The starting design is a 90-residue helical minibinder that lays its first two helices against the target, an antitoxin Xre/MbcA/ParS-like toxin-binding domain-containing protein from Cytophagales. All structures and binding outcomes here are computed predictions, with no assay behind them.

Target sequence: MNSYLYKLVVNQQHQANQLTMQVSIPQIMTALGGDSVVKRRVETTFDLIDLVNEGLPMQSVKFLQDNLGFSNRLMSHLLAISESTYQRRIRAKSSLTKDETEKVISLSELYAKGIDILGSPEKFHYWLDSPNYALGNRKPIDLLNSTVGRQEAMEILFRIQYGIYS

Starting binder: SREQQRNAAIAAQFLALLKKAVEQLDASGQLTEERERQIVEFANDLGDFARGRSTPDELLESARKHRSLFPGDPARYDALVAKADAILNQ

This is the structural model for those sequences.
Amino acid sequence: MNSYLYKLVVNQQHQANQLTMQVSIPQIMTALGGDSVVKRRVETTFDLIDLVNEGLPMQSVKFLQDNLGFSNRLMSHLLAISESTYQRRIRAKSSLTKDETEKVISLSELYAKGIDILGSPEKFHYWLDSPNYALGNRKPIDLLNSTVGRQEAMEILFRIQYGIYS
Amino acid sequence: SREQQRNAAIAAQFLALLKKAVEQLDASGQLTEERERQIVEFANDLGDFARGRSTPDELLESARKHRSLFPGDPARYDALVAKADAILNQ
């Protein structure tokens, strides 16, 4: 019973969050380097699903890393791979796994929503590195190494947008 | 649309509080059959509102109806309802 109720509420919360945090496919693709980097048409949700199943090229990951201003160490940590593996994949121009691609898409959504809500990449970077009272004085950047943490960071951005939190 | 995103945002905030309420009621042994029915009803009402299947007035009515699910901090719950009301009636 308790498991059922919790799962119901979490599922509704997840669906509502997706609607509030929905970032358009063009915004995601722009954050990932656009059609100059991803050589397939990605216009629909099914195209995005296909891209996830194929895996993103490392060139898109590097483009996003530069947008985020993250070091190789931080980026590899967020993808849950070693820095040496990350650098090797960049040199080999390999593709990410499905799980790694999903993490990168999640980060691209956060970036796109963050610059939209906060008004600039500079303000987004400042927010990422600033202790946040709603996070128990944690920095949003320190939450990005898990799906739950990225979702929490996104929820705080959404609350800033609607004036519910600072 | 901006309106749909706003409505989904408000629903998500209430769902976050409802999740915490389920945890607290369960942990304290206060999860009665009546409260279970209220949780299901409110969660679905919030989902419907997020998807554009109900009106702001219907959301606010449901939020006021289910106030008793939040005995730990009713003042914070009332503040959220008031904030939602203000946003939805601008």
């Amino acid at each position: 019973m308790n498991s059922y109720l919790y799962k119901l509420v979490v599922n509704q919360q997840h669906q509502a969050n997706q609607l509030t945090m929905q970032v358009s496919i063009p915004q995601i693709m722009t954050a990932l380097g656009g059609d100059s980097v991803v050589k397939r048409r990605v216009e629909t949700t099914f195209d995005l699903i296909d891209l996830v199943n194929e895996g993103l090229p490392m060139q898109s990951v590097k483009f996003l890393q530069d947008n985020l201003g993250f070091s190789n160490r931080l980026m590899s940590h967020l993808l849950a791979i070693s820095e040496s593996t990350y650098q090797r994949r960049i040199r080999a121009k390999s593709s990410l796994t499905k799980d790694e691609t999903e993490k990168v898409i999640s980060l691209s959504e956060l970036y796109a929503k963050g610059i939209d809500i906060l008004g600039s990449p500079e303000k987004f970077h400042y927010w990422l590195d600033s202790p946040n009272y709603a996070l128990g004085n944690r920095k949003p950047i320190d939450l990005l190494n898990s799906t739950v943490g990225r979702q929490e960071a996104m929820e705080i951005l959404f609350r800033i947008q609607y004036g519910i939190y600072s | 649309s901006r309106e749909q995103q706003r409505n989904a945002a408000i629903a998500a905030q209430f769902l976050a509080l409802l999740k915490k309420a389920v945890e607290q009621l369960d942990a304290s042994g206060q999860l009665t059959e009546e409260r279970e029915r209220q949780i299901v009803e409110f969660a679905n009402d919030l989902g419907d509102f997020a998807r554009g299947r109900s009106t702001p007035d219907e959301l606010l009515e449901s939020a006021r109806k289910h106030r008793s699910l939040f005995p730990g901090d009713p003042a914070r719950y009332d503040a959220l309802v008031a904030k939602a009301d203000a946003i939805l009636n601008q």

Binder helices 1 and 2 follow the target's N-terminal stretch from Asn2 to Thr20. Helix 1 also reaches a second target patch, around Phe158, Tyr162 and Ile164, where helix 4 joins it.

## Step 1: Ile10 and Lys83

Would methionine in place of Ile10 and serine in place of Lys83 likely compromise the binder's hold?

Prediction: Unlikely; the hold probably stays the same, and the starting design remains the baseline. Position 10 in helix 1 has no steady target contact either way. In helix 4, serine gives up lysine's hydrogen bond to the backbone of target Gly163 and its contact with Ile164, so these appear dispensable.

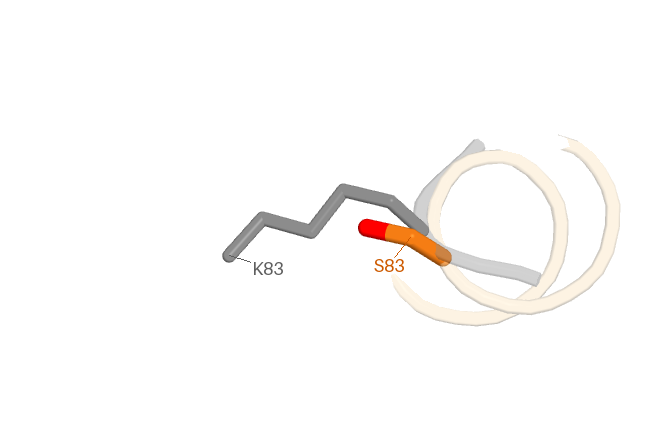
Serine (orange) in place of Lys83 (gray), with the old binder overlaid on the new pose; target residues, blue in close-ups, are too distant to appear. Here and below, any dashes link polar atoms that lie close in one sampled model; a bond that most other predictions lack is treated as absent in the text.

## Step 2: Arg6 and Glu36

Would ordering glutamine in place of Arg6 and phenylalanine in place of Glu36 give me a better binder?

Prediction: No, an equivalent one, so neither is kept. Position 6 retains its contact and backbone hydrogen bond with target Tyr162. In helix 2, phenylalanine reaches target Tyr4 as well as Leu5, but binder Ala9 loses target Thr20, and binder Glu23 its hydrogen bond to target Tyr6.

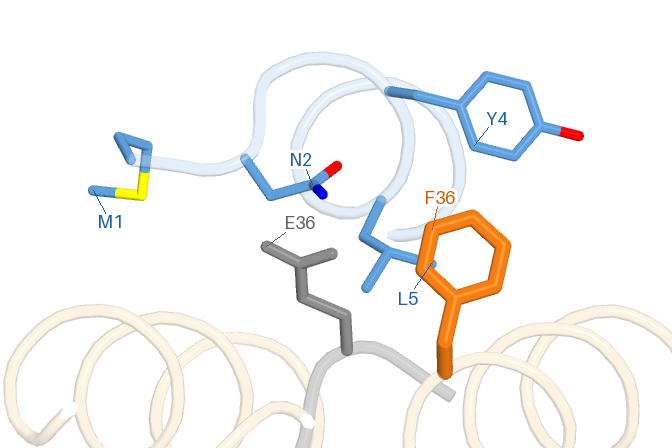
Phenylalanine in place of Glu36, beside target Tyr4 and Leu5.

## Step 3: Ala8 and Glu23

Gain, loss or no change from isoleucine in place of Ala8 and proline in place of Glu23?

Prediction: Loss, and the baseline stands. In the baseline's helix 1, Ala8 nestles against target Leu19 and Thr20, and Glu23 hydrogen-bonds to target Tyr6. The variant cannot be placed reliably. Isoleucine may crowd its site, or proline may disrupt the helix.

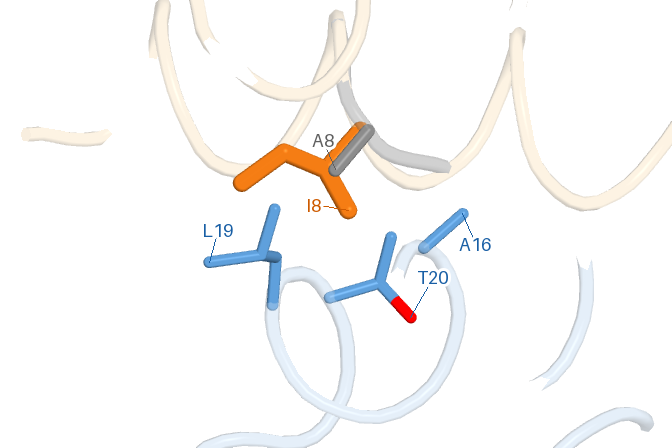
Isoleucine in place of Ala8, overlaid on the earlier pose near target Ala16, Leu19 and Thr20.

## Step 4: Ala8 and Ala9

Could you say whether the binder attaches better with lysine in place of Ala8 and leucine in place of Ala9?

Prediction: No, it attaches less well, and both are dropped. The alanines together contact target Leu19, Thr20, Phe158 and Tyr162, whereas the variant's position is uncertain. A long, charged lysine may fit poorly beside target Leu19, though either change could be responsible.

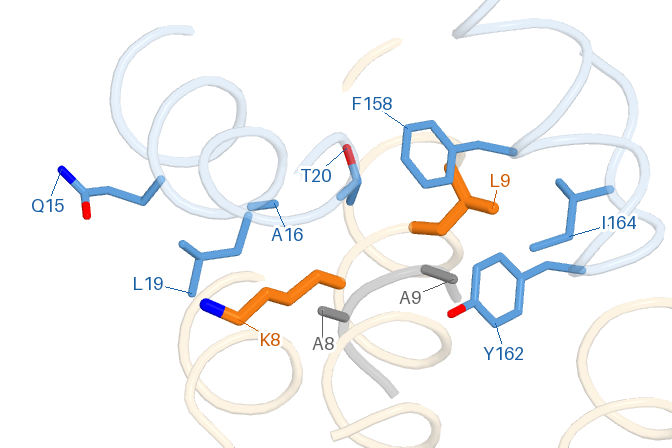
Lysine in place of Ala8 and leucine in place of Ala9, near target Leu19, Thr20, Phe158 and Tyr162.

## Step 5: Ala12

True or false: with tyrosine in place of Ala12, the binder no longer binds as well as the baseline.

Prediction: False; it binds about as well, and the change is set aside. From helix 1, alanine only grazes target Gln13, Ala16 and Asn17. Tyrosine rests against target Gln13, Asn17 and Glu155, hydrogen-bonding to the last. The contacts do not explain why this brings no gain.

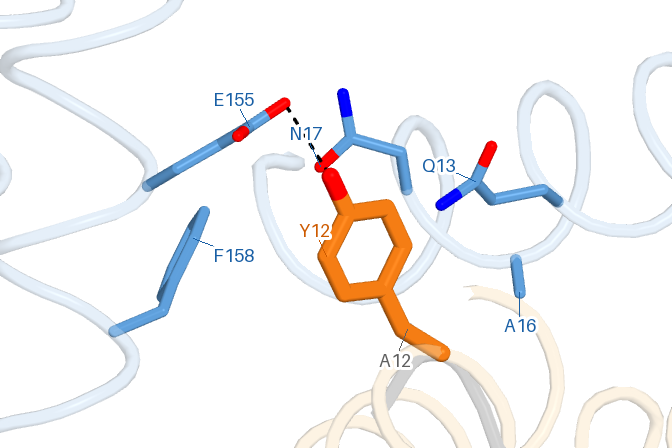
Tyrosine in place of Ala12, near target Gln13, Asn17 and Glu155.

## Step 6: Val22

Should I expect leucine in place of Val22 to leave binding intact, or change it?

Prediction: Change it, for the better, and Leu22 enters the baseline. In helix 1, valine scarcely reaches target Leu5, Tyr6 and Val9, while the longer leucine settles against Leu5 and Tyr6. This hydrophobic fit seems to outweigh losses elsewhere, including binder Lys19's hydrogen bond to target Gln13.

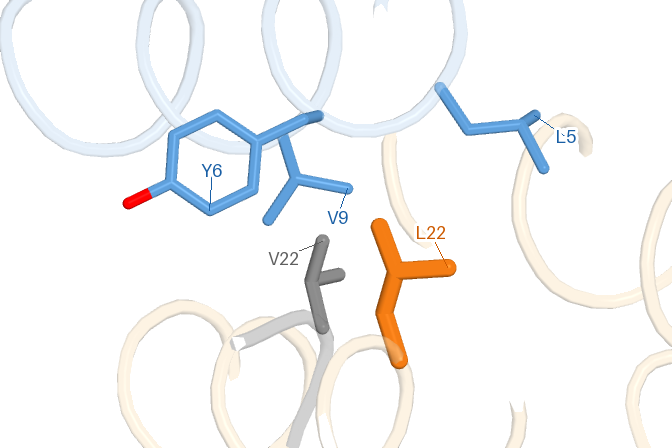
Leucine in place of Val22, beside target Leu5, Tyr6 and Val9.

## Step 7: Ala9 and Ala16

Would tyrosine in place of Ala9 and threonine in place of Ala16 likely compromise the binder's hold?

Prediction: Unlikely; the hold would probably tighten, and both carry forward. Tyr9 keeps alanine's contacts with target Thr20, Phe158 and Tyr162, reaches Ile164, and adds backbone-mediated hydrogen bonds with Thr20 and Ile164. Further along helix 1, Thr16 hydrogen-bonds to target Gln13, which alanine only brushes. A ring plausibly suits the aromatic patch, but the gain belongs to the pair.

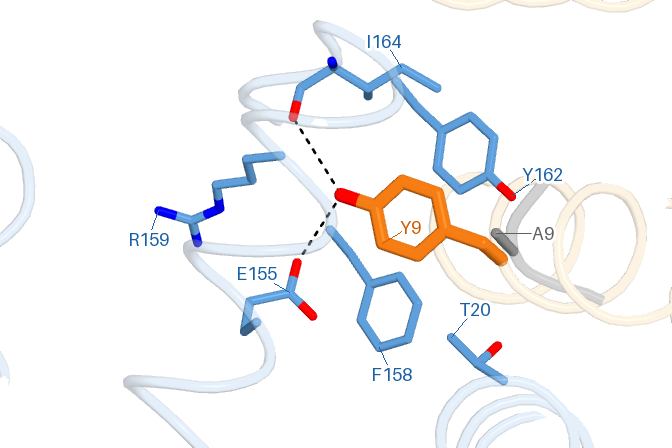
Tyrosine in place of Ala9, among target Thr20, Phe158, Tyr162 and Ile164.

## Step 8: Glu23 and Leu31

Would ordering tryptophan in place of Glu23 and threonine in place of Leu31 give me a better binder than I have now?

Prediction: No, an equivalent one, leaving the baseline as it is. Glu23 touches target Tyr6 and the loop residue Leu31 touches target Leu5, while neither replacement makes steady contact. Binder Lys19 now leans on target Tyr6, perhaps compensating.

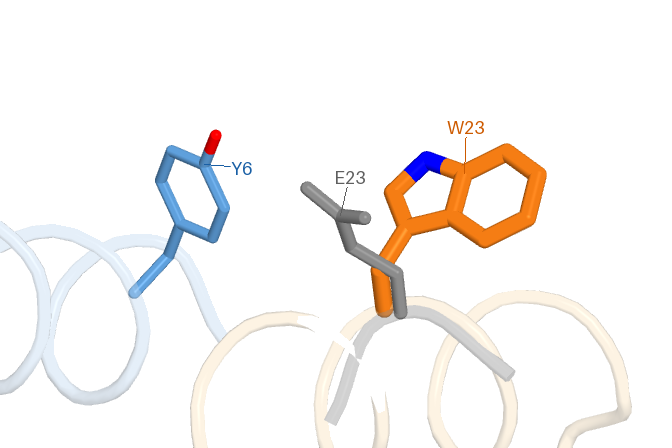
Tryptophan in place of Glu23, with target Tyr6.

## Step 9: Lys83

Gain, loss or no change from arginine in place of Lys83?

Prediction: No change, so lysine stays. Lysine contacts target Gly163 and Ile164; arginine keeps Ile164 and hydrogen-bonds to the backbone of Tyr162. That bond may be offset by two that disappear, from binder Tyr9 to target Ile164 and from binder Gln13 to target Ser166.

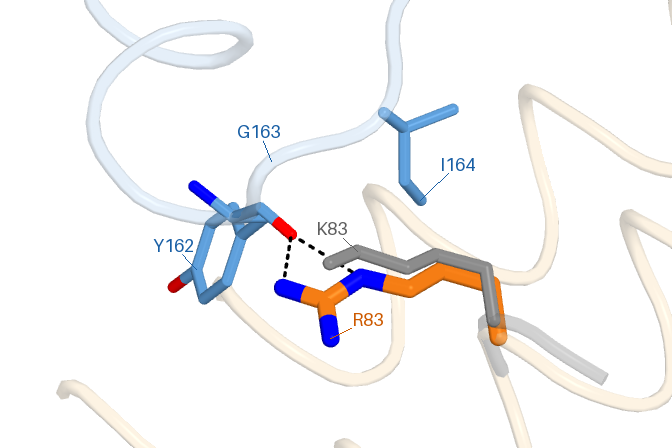
Arginine in place of Lys83, beside target Tyr162, Gly163 and Ile164.

## Step 10: Leu22 and Arg51

Could you tell me whether the binder attaches better with glutamate in place of Leu22 and glycine in place of Arg51?

Prediction: No, it attaches less well, and neither is kept. Glutamate loses target Tyr6 and brings a charge next to hydrophobic Leu5. Glycine removes arginine's hydrogen bonds to target Gln12 and Gln15, and may loosen helix 2. Either could account for the loss.

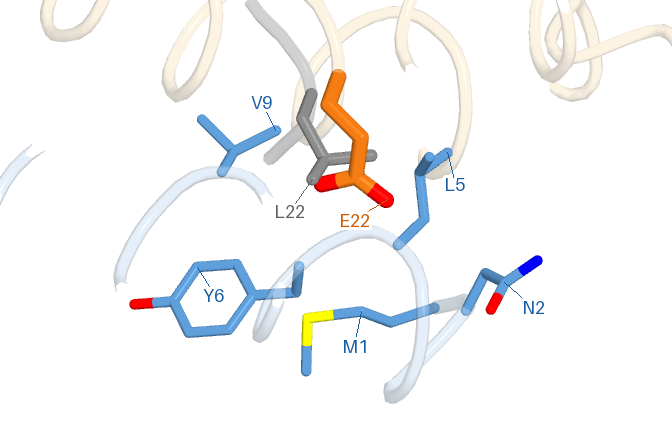
Glutamate in place of Leu22, near target Leu5, Tyr6 and Val9.

## Step 11: Ala8 and Leu15

True or false: with glutamine in place of Ala8 and asparagine in place of Leu15, the binder no longer matches the baseline.

Prediction: True, it binds far less well, and both are discarded. Ala8 sits against target Leu19 and Thr20, and binder Leu15 against target Gln12 and Gln13, but the variant yields no dependable arrangement. Glutamine may be too large, and asparagine offers less nonpolar surface and helix support than leucine.

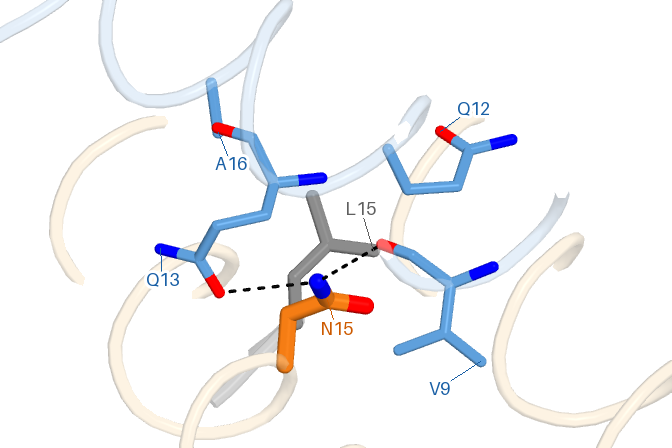
Asparagine in place of Leu15, near target Val9, Gln12, Gln13 and Ala16.

## Step 12: Ala12

On the present baseline, should I expect tyrosine in place of Ala12 to leave binding intact, or change it?

Prediction: Change it, for the better, and Tyr12 is kept. Where alanine hardly meets target Ala16 and Asn17, the ring lies against both and against target Gln13. The binder's own Gln13 gains hydrogen bonds to target Glu155 and the backbone of Ser166. The same change is neutral in step 5, so its value seems to depend on the changes adopted since, perhaps nearby Tyr9 or Thr16.

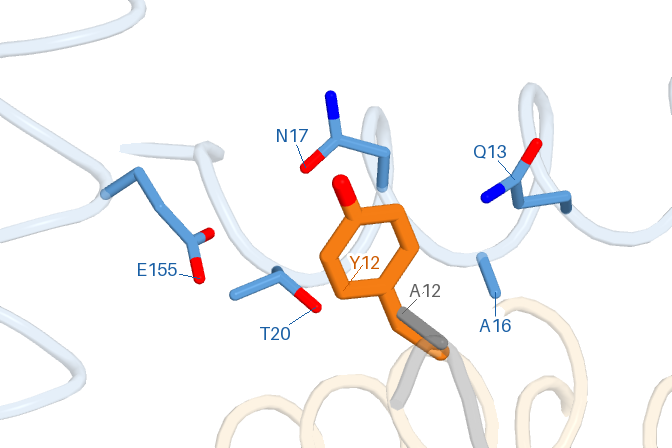
Tyrosine in place of Ala12, beside target Gln13, Ala16 and Asn17.

## Step 13: Leu18 and Leu22

Would glutamine in place of Leu18 and phenylalanine in place of Leu22 likely compromise the hold?

Prediction: Unlikely; it probably stays the same, and both leucines remain. Position 18 in helix 1 still meets target Val9. Phenylalanine keeps target Leu5 and Tyr6 and adds Asn2, apparently doing the same hydrophobic job as leucine.

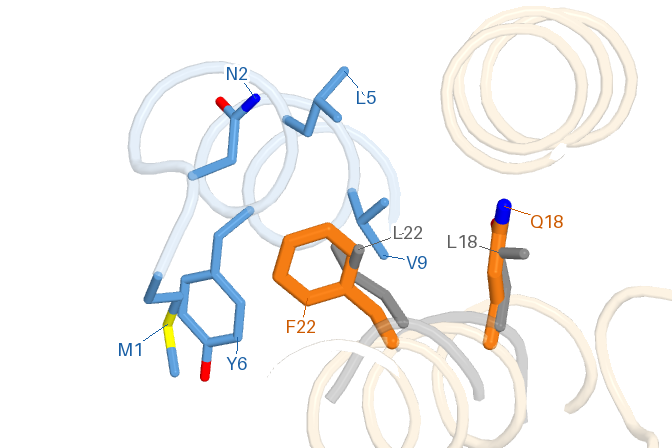
Glutamine in place of Leu18 and phenylalanine in place of Leu22, near target Asn2, Leu5, Tyr6 and Val9.

## Step 14: Thr16 and Ile39

Would ordering alanine in place of Thr16 and valine in place of Ile39 give me a better binder?

Prediction: No, an equivalent one, and the baseline holds. Alanine forfeits the hydrogen bond to target Gln13, while position 39 in helix 2 only skims target Leu5 and Val9 either way. This hints that Thr16 is not essential.

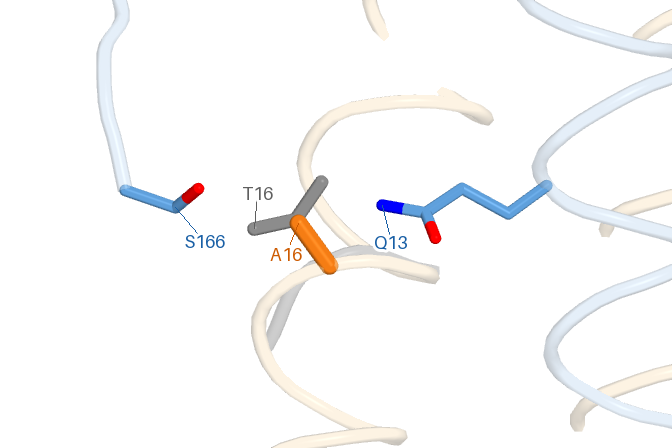
Alanine in place of Thr16, near target Gln13 and Ser166.

## Step 15: Ala8 and Leu80

Gain, loss or no change from serine in place of Ala8 and valine in place of Leu80?

Prediction: Gain, and both are adopted. Serine keeps alanine's contact with target Leu19 and hydrogen-bonds to both the backbone and side chain of Thr20, plausibly because it adds a hydroxyl with little bulk. In helix 4, valine meets target Ile164 and Tyr165, where leucine only grazes Ile164. Binder Tyr9 trades target Ile164 for Arg159. The two changes' shares cannot be separated.

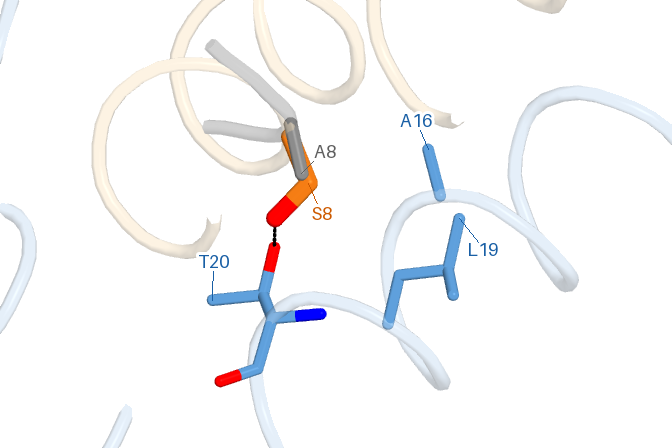
Serine in place of Ala8, beside target Ala16, Leu19 and Thr20.

## What the target wants

The design from step 15 is the best overall, predicted to bind far better than the start, with a confidently modelled interface. It carries Ser8, Tyr9, Tyr12, Thr16, Leu22 and Val80.

Final binder: SREQQRNSYIAYQFLTLLKKALEQLDASGQLTEERERQIVEFANDLGDFARGRSTPDELLESARKHRSLFPGDPARYDAVVAKADAILNQ

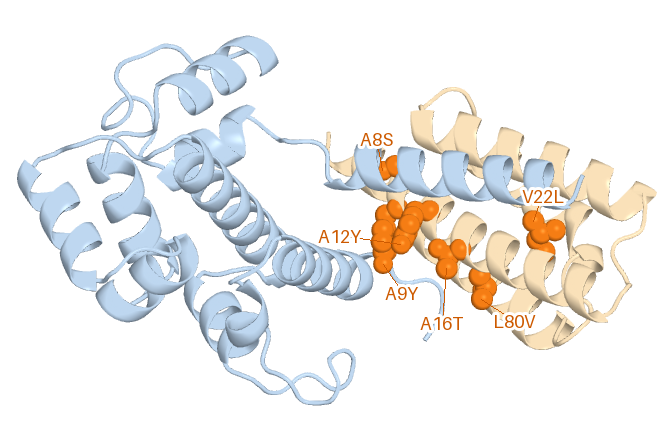
The final complex, with the target pale blue, the binder pale orange and side chains that differ from the start as orange spheres.

The predictions favor a binder whose helix 1 bridges both target patches. That means a small residue at position 8 against target Leu19 and Thr20, tyrosine at 9 against target Phe158 and Tyr162, and, in that setting, tyrosine at 12 over target Ala16 and Asn17. Position 22 suits a sizeable hydrophobic residue, leucine or phenylalanine, against target Leu5 and Tyr6. Binder Leu15, Arg51 and Val80 supply supporting contacts, though none is tested alone, while positions 16, 18, 36 and 83 tolerate the alternatives tried.

The predictions disfavor bulk at position 8, asparagine at 15, glutamate at 22, proline at 23 and glycine at 51, with the caution that each of these warnings comes from paired changes.